The target is the diversity-generating retroelement protein Avd, from bacteria.

Target sequence: MKESPIFVKTYDYTKWLLEHTIKFPKSQRFVMAKRVEEAALNFHDLLLLAVKEDKDKKAVLNQASFELERLKHYMRLCKDLNIISLNQYEFSSKEIVGIGRLLGGWLKKLQ

Starting binder sequence: MSELEREIESTFRQAQYVWDRIDEIEKELEEGGEDAGSEEKRRELAQLYAQLVALLGRADSLLDEFIESS

This is the structural model for those sequences.
């Protein structure tokens, strides 16, 4: 049985993210890492909720889109503040764009 | 870099400085014996912890502003 691509990519990205946020400097780990981690975990939880939600599925996925946008903004700030490298930011951006395209496709199917 | 982003960076720098001082004083207390200097160091730690909590709270508020303005 094949797993949905959005769930595979979301799991892989979240794992990558957690492996890197653990290395943030102490002060930034308490505040910035928390924000980044929450956005990614909330996004994943909303995808899981959307699977079982019949009536409000579109609203749940729109909320997931907001969390993905938050994550994108926070990762850019992390790059601008030199908390992550340019290479790490480029990888993160590519993965977020790919996940966003899969989310957009899911939303389109609900029309 | 925006003014808000500069404030965020400055707040993180200040928090890191305070945290490093806390670590230094805690190390001194572990290496030293009990004396009158130990009580003064513990009072300074209490002040530094309060300062750190305030700085991390400020950083948290600035990040809310950052997302709202994005």
């Amino acid at each position: 049985m094949k797993e949905s691509p959005i769930f595979v990519k979301t799991y892989d990205y979240t794992k990558w993210l957690l492996e890197h946020t653990i290395k943030f400097p102490k002060s930034q780990r308490f505040v910035m890492a928390k924000r980044v981690e929450e956005a990614a975990l909330n996004f994943h939880d909303l995808l899981l909720l959307a699977v079982k939600e019949d009536k409000d599925k579109k609203a749940v996925l729109n909320q997931a889109s907001f969390e993905l946008e938050r994550l994108k903004h926070y990762m850019r700030l992390c790059k601008d503040l030199n908390i992550i490298s340019l290479n790490q930011y480029e990888f993160s951006s590519k993965e977020i764009v790919g996940i966003g395209r899969l989310l957009g496709g899911w939303l389109k199917k609900l029309q | 870099m925006s003014e808000l982003e500069r404030e965020i960076e400055s707040t993180f720098r200040q928090a890191q400085y305070v945290w490093d001082r806390i670590d230094e004083i805690e190390k001194e207390l572990e290496e030293g014996g009990e004396d009158a200097g130990s009580e003064e160091k513990r009072r300074e730690l209490a002040q530094l912890y309060a300062q750190l909590v305030a700085l991390l709270g400020r950083a948290d508020s600035l990040l809310d502003e950052f997302i709202e303005s994005s």

All structures and binding outcomes described here were computed, not measured.

## Round 1: the second helix and tail

The first edits were Ala54Pro/Asp60His/Ser70Gln. In the binder's second helix, Ala54 made no lasting contact, while Asp60 formed a salt bridge and a backbone hydrogen bond with target Arg35. The terminal Ser70 lay against target His73.

The variant came out ahead in the prediction and became the running best. His60 kept the hydrogen bond and packed against target Val31 and Arg35, Gln70 added a hydrogen bond to target Arg76, and Pro54 made no steady contact. The larger side chains at 60 and 70 may have helped by covering more surface, though neither was tested alone.

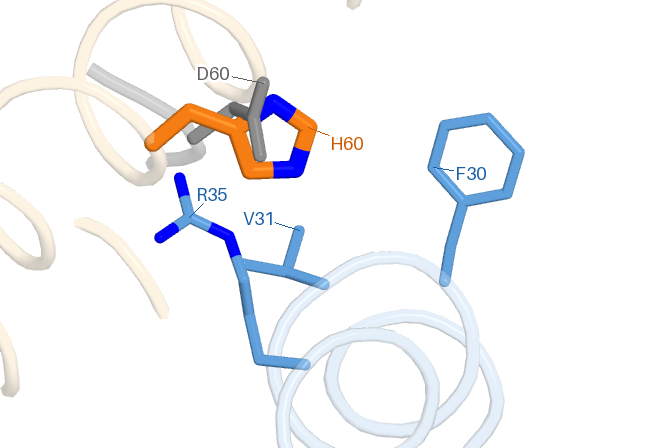
Asp60His beside target Phe30, Val31 and Arg35, with the old side chain gray, the new one orange and target residues blue. Dashes in these pictures mark polar contacts in a single prediction; a bond that most other predictions lack is treated as absent in the text.

## Round 2: positions 9 and 67

Glu9Leu/Ile67Tyr changed both helices. Glu9, in the first, had rested on target Leu81, and Ile67, in the second, on target His73 and Tyr74.

This pair came out far behind in the prediction and was dropped. No reliable binding pose emerged. A bulky tyrosine may have crowded the target's rings, but the leucine could also have been responsible.

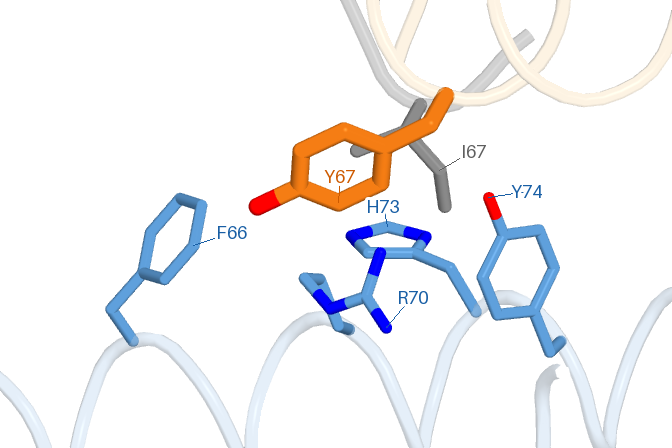
Ile67Tyr near target Phe66, Arg70, His73 and Tyr74.

## Round 3: positions 64 and 67

Asp64Ser/Ile67Met altered the second helix, where Asp64 paired with target Arg35 and Ile67 touched target His73 and Tyr74.

The prediction put it far behind the running best, which stayed in place. The binder had no convincing placement. Serine cannot form a salt bridge, and methionine is more flexible than isoleucine, so either might have loosened the fit.

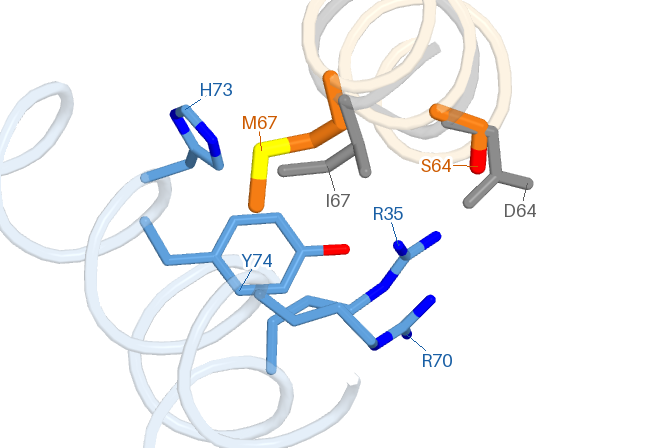
Asp64Ser/Ile67Met laid onto the earlier pose, with target Arg35, Arg70, His73 and Tyr74.

## Round 4: positions 15 and 56

In Ala15Met/Leu56Val, both original residues sat at the margin of contact. Ala15, in the first helix, grazed target Ser27, and Leu56, in the second, grazed target Val31.

Coming out ahead in the prediction, this design became the running best. Met15 reached target Ser27 and Val31, while Val56 still only brushed Val31. Methionine's added nonpolar packing plausibly outweighed a few contacts lost elsewhere, although the valine's share is unknown.

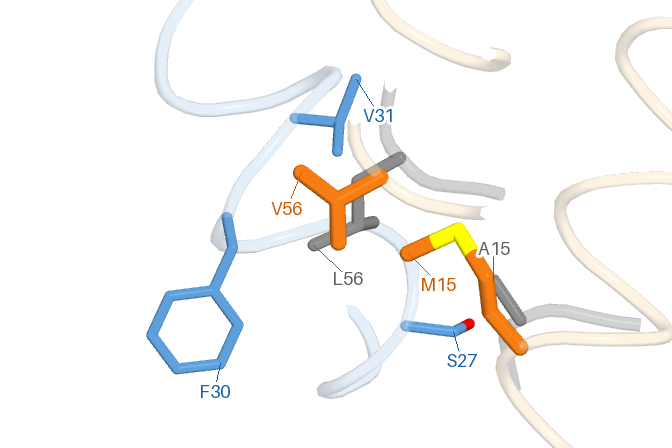
Ala15Met/Leu56Val with target Ser27, Phe30 and Val31.

## Round 5: positions 12 and 60

Next came Phe12Tyr/His60Asn. Phe12, in the first helix, nestled among target Gln28, Val31, Met32 and Leu81. His60 touched target Val31 and hydrogen-bonded to Arg35.

The variant came out behind in the prediction and was set aside. Tyr12 touched only target Ser27 and Gln28, and Asn60 kept the hydrogen bonds but lost Val31. Both gave up nonpolar contact, the likely cost. A hydroxyl is hard to bury among side chains that offer it no partner.

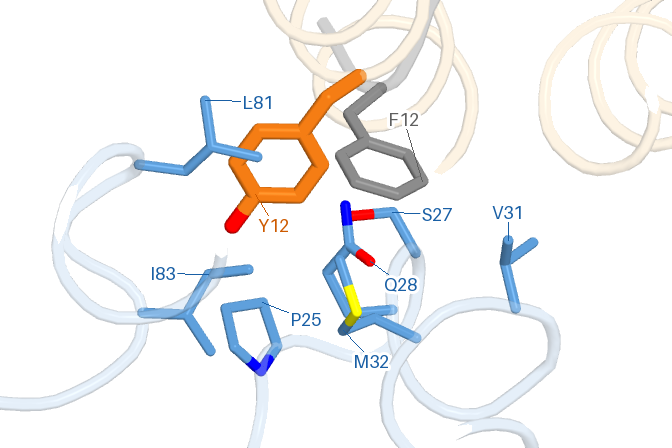
Phe12Tyr with target Pro25, Ser27, Gln28, Val31, Met32, Leu81 and Ile83.

## Round 6: position 19

The single edit Trp19Ala removed a large first-helix side chain that lay across target Lys26, Ser27 and Phe30.

It came out ahead in the prediction and was carried forward. Ala19 touched only Ser27, but binder Phe12 now reached target Ile83, and binder Val56 settled against target Val31. Removing the bulky ring probably let the helices seat better, so a residue with many contacts is not necessarily a useful one.

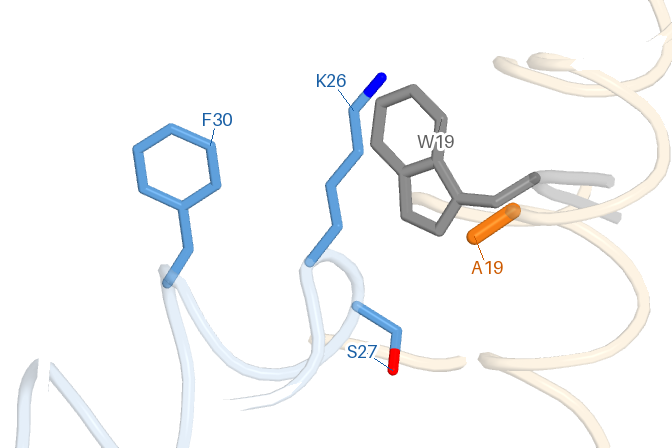
Trp19Ala beside target Lys26, Ser27 and Phe30.

## Round 7: positions 15, 59 and 70

Met15His/Ala59Ser/Gln70Ser changed three contact residues. Met15 had covered target Ser27 and Val31, Ala59 in the second helix also touched Val31, and Gln70 hydrogen-bonded to target His73 and Arg76.

In the prediction this design came out behind, and it was not kept. The binder took a different pose, with His15 against target Ile22 and bonded to the backbone of Leu18, and neither serine in steady contact. Polar groups around Val31 and a shorter terminal side chain may have made the original site less attractive.

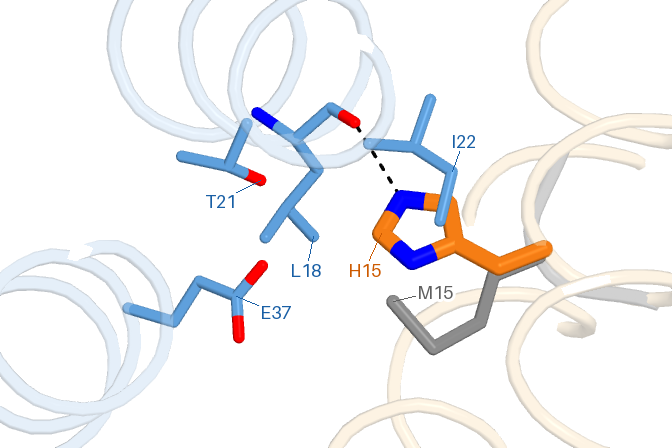
Met15His, with the old binder laid onto the new pose, near target Leu18, Thr21, Ile22 and Glu37.

## Round 8: positions 66 and 67

Phe66Leu/Ile67Ala shrank two neighbors near the end of the second helix. Phe66 had packed against target His73 and Leu77, and Ile67 against target Arg70 and Tyr74.

The pair came out far behind in the prediction, leaving the running best unchanged. No dependable pose was found, perhaps because the smaller side chains left too little nonpolar surface against this target helix.

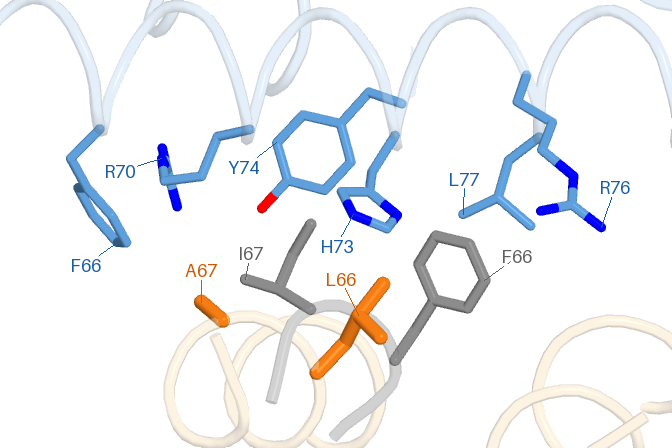
Phe66Leu/Ile67Ala with target Phe66, Arg70, His73, Tyr74, Arg76 and Leu77.

## Round 9: position 63

Leu63Pro replaced a second-helix residue lodged among target Met32, Arg35 and Tyr74.

On its own, this edit came out far behind in the prediction and was discarded. The complex had no well-defined arrangement. Proline lacks both leucine's reach and the backbone NH that a helix uses, so it probably harmed packing and helix shape together.

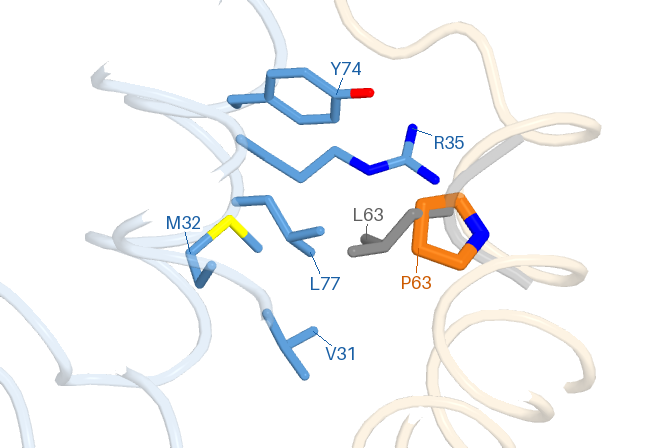
Leu63Pro laid onto the earlier pose, with target Val31, Met32, Arg35, Tyr74 and Leu77.

## Round 10: positions 23, 59 and 70

Asp23Trp/Ala59Pro/Gln70Val spanned the binder. Asp23, in the first helix, formed a salt bridge with target Lys26. Ala59 touched target Val31, and Gln70 bonded to target His73 and Arg76.

The running best remained, as the variant came out far behind in the prediction. It had no credible pose. Tryptophan and valine could not reproduce those polar links, and proline may have bent the helix at the interface.

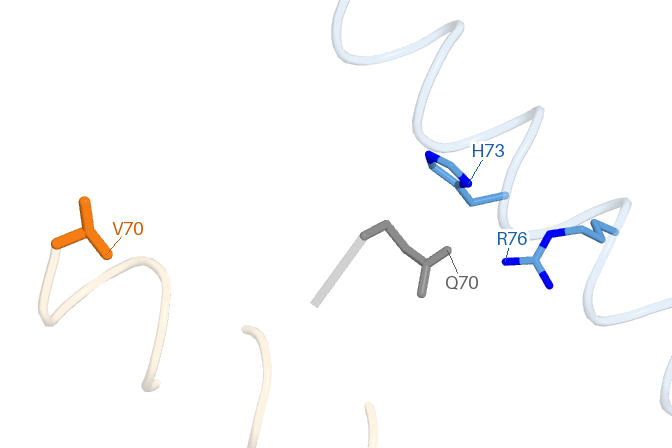
Gln70Val laid onto the earlier pose, with target His73 and Arg76.

## Round 11: positions 60, 66 and 67

His60Thr/Phe66Ala/Ile67Val trimmed the second helix. His60 had touched target Val31 and bonded to Arg35 and the Phe30 backbone. Binder Phe66 and Ile67 together covered target Arg70, His73, Tyr74 and Leu77.

These edits came out far behind in the prediction and were abandoned. The binder could not be placed with confidence, possibly because three shorter side chains left gaps along one face.

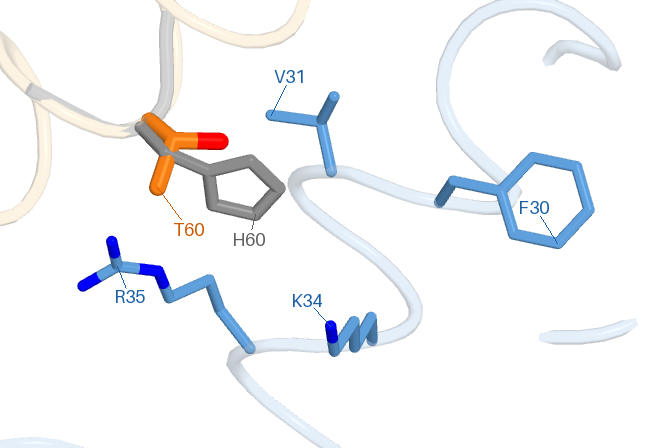
His60Thr laid onto the earlier pose, with target Phe30, Val31, Lys34 and Arg35.

## Round 12: positions 63 and 70

Leu63Ala/Gln70Glu changed the leucine against target Met32, Arg35 and Tyr74, and the glutamine bonded to target His73 and Arg76.

The prediction placed the pair far behind, so neither edit was kept. No clear pose formed. Alanine suits a helix, which suggests that missing bulk at 63 could matter even with an intact backbone, though the glutamate may have contributed.

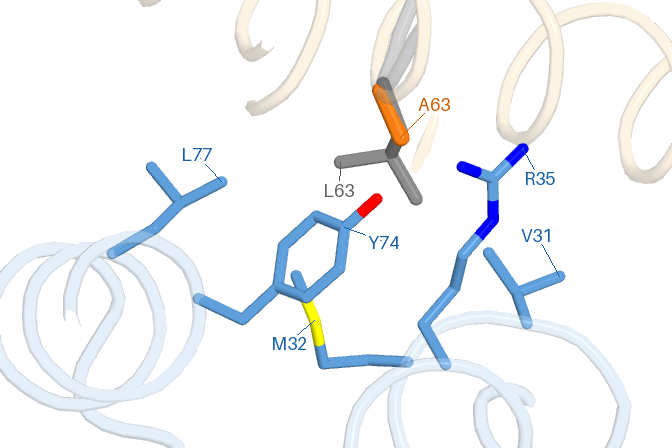
Leu63Ala laid onto the earlier pose, with target Val31, Met32, Arg35, Tyr74 and Leu77.

## Round 13: positions 8 and 56

In Ile8Arg/Val56Ala, the first-helix Ile8 had only skimmed target Leu77 and Leu81, while Val56 rested on target Val31.

This variant came out far behind in the prediction and went no further. Its placement was uncertain. Arginine would bring a charge close to two leucines, and alanine would cover less of Val31, either of which might explain the loss.

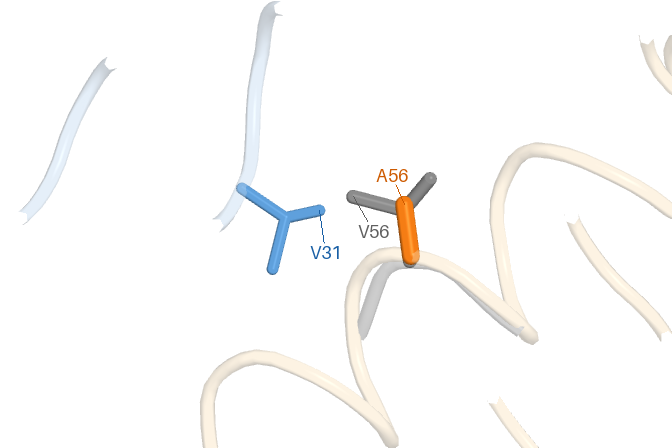
Val56Ala laid onto the earlier pose, with target Val31.

## Round 14: positions 9 and 63

Glu9Leu/Leu63Phe edited Glu9, which lay on target Leu81, and Leu63, which met target Met32, Arg35 and Tyr74.

The design came out far behind in the prediction and was dropped, with no trustworthy pose. A rigid ring may not fit the space that leucine filled. However, Glu9Leu was also present in round 2 and could not be ruled out.

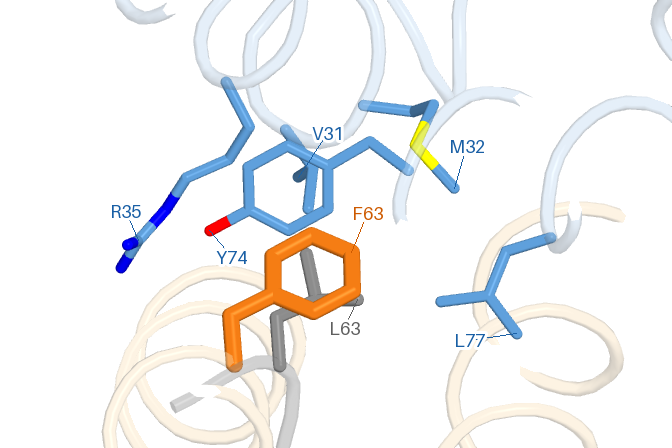
Leu63Phe among target Val31, Met32, Arg35, Tyr74 and Leu77.

## Round 15: positions 19 and 23

Ala19Pro/Asp23Asn altered the first helix, where Ala19 touched target Ser27 and Asp23 paired with target Lys26.

Far behind in the prediction, the variant did not replace the running best. Pro19 made no steady contact, and Asn23 scarcely reached Lys26. Binder Gln16 also lost its hydrogen bond to target Ser27, and Phe12 its contact with target Ile83. Helix distortion and the missing charge probably both played a part.

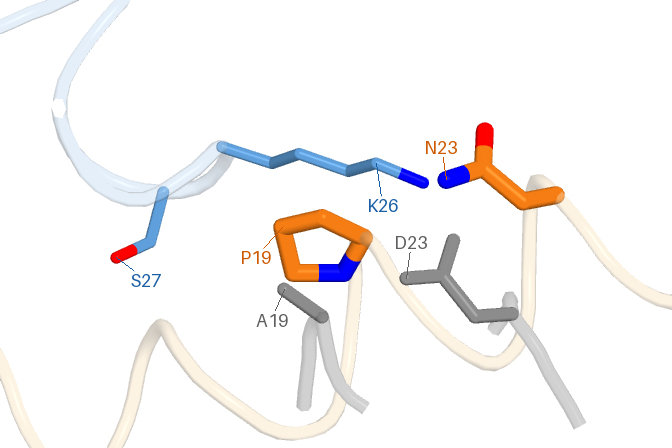
Ala19Pro/Asp23Asn beside target Lys26 and Ser27.

## Round 16: positions 9 and 49

Glu9Gln/Tyr49Glu changed Glu9, against target Leu81, and Tyr49, a second-helix residue with no lasting target contact.

The pair came out ahead in the prediction and became the running best. Gln9 still lay on Leu81 and Glu49 stayed clear of the target, so the contacts did not explain the gain. A neutral but still polar side chain might suit the edge of this nonpolar patch.

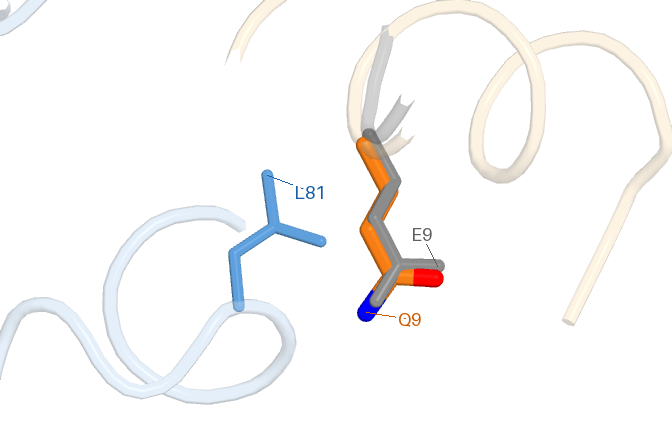
Glu9Gln beside target Leu81.

## Round 17: positions 12, 19 and 70

Phe12Tyr/Ala19Glu/Gln70Glu followed. Phe12 had packed against target Gln28, Val31, Met32, Leu81 and Ile83. Ala19 touched target Ser27, and Gln70 bonded to target His73 and Arg76.

The variant came out far behind in the prediction and was set aside. Glu19 gained a salt bridge to target Lys26, but Glu70 hardly reached its partners, and Tyr12 touched only target Pro25 and Gln28. As in round 5, tyrosine left the nonpolar pocket, a loss the new charge pair apparently could not offset.

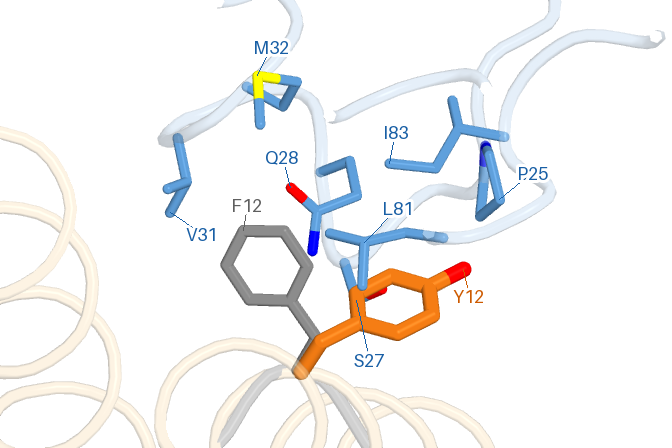
Phe12Tyr with target Pro25, Ser27, Gln28, Val31, Met32, Leu81 and Ile83.

## Round 18: positions 9, 15 and 63

Gln9Phe/Met15Thr/Leu63Tyr replaced residues touching target Leu81 (Gln9), Ser27 and Val31 (Met15), and Met32, Arg35 and Tyr74 (Leu63).

It came out far behind in the prediction, and the running best stood. No pose could be trusted. Two new rings may have crowded the interface, while threonine lacked methionine's reach.

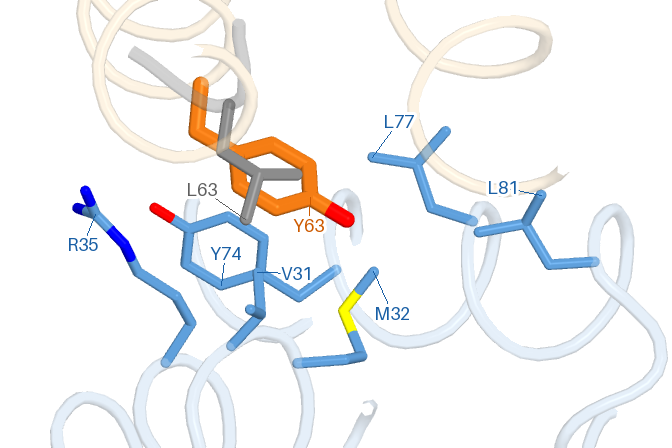
Leu63Tyr among target Val31, Met32, Arg35, Tyr74, Leu77 and Leu81.

## What Avd wants from a binder

The best design overall came from round 16 and carried Glu9Gln/Ala15Met/Trp19Ala/Tyr49Glu/Ala54Pro/Leu56Val/Asp60His/Ser70Gln. It came out far ahead of the start in the prediction, with a confidently modelled interface.

Final binder sequence: MSELEREIQSTFRQMQYVADRIDEIEKELEEGGEDAGSEEKRRELAQLEAQLVPLVGRAHSLLDEFIESQ

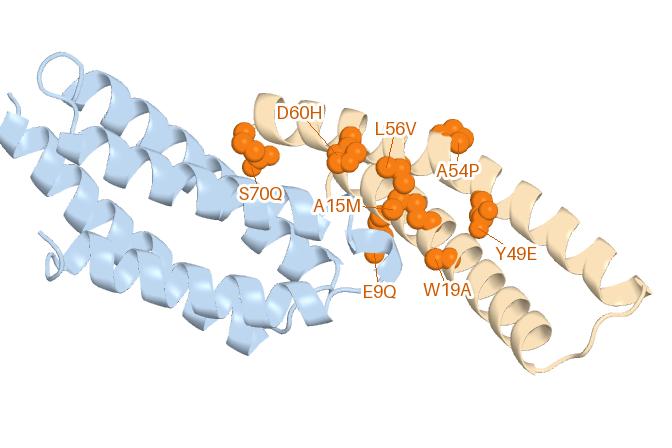
The final complex, with the target pale blue, the binder pale orange and side chains that differ from the start as orange spheres.

The predictions favored closely fitted nonpolar side chains over the target's Val31, Met32, Tyr74, Leu77 and Leu81. Binder Phe12 and Leu63 occupied the center, Met15, Val56 and Ala59 surrounded target Val31, and Phe66 and Ile67 lay along the helix bearing target His73 and Tyr74. Every variant that changed binder position 12, 63, 66 or 67 fell behind, although among these only Leu63Pro was tested alone.

Around that center, the favored design had a small alanine at 19, a neutral glutamine at 9, and histidine at 60 and glutamine at 70 to combine packing with hydrogen bonds. Its Glu5, Asp23 and Asp64 paired with the target's Arg76, Lys26 and Arg35, respectively.

The predictions argued against tryptophan at binder position 19, a hydroxyl on the ring at 12, and either larger or smaller side chains at 63 and 67. They also disfavored proline in the contacting stretches of helix, though it was tolerated at 54, away from the target.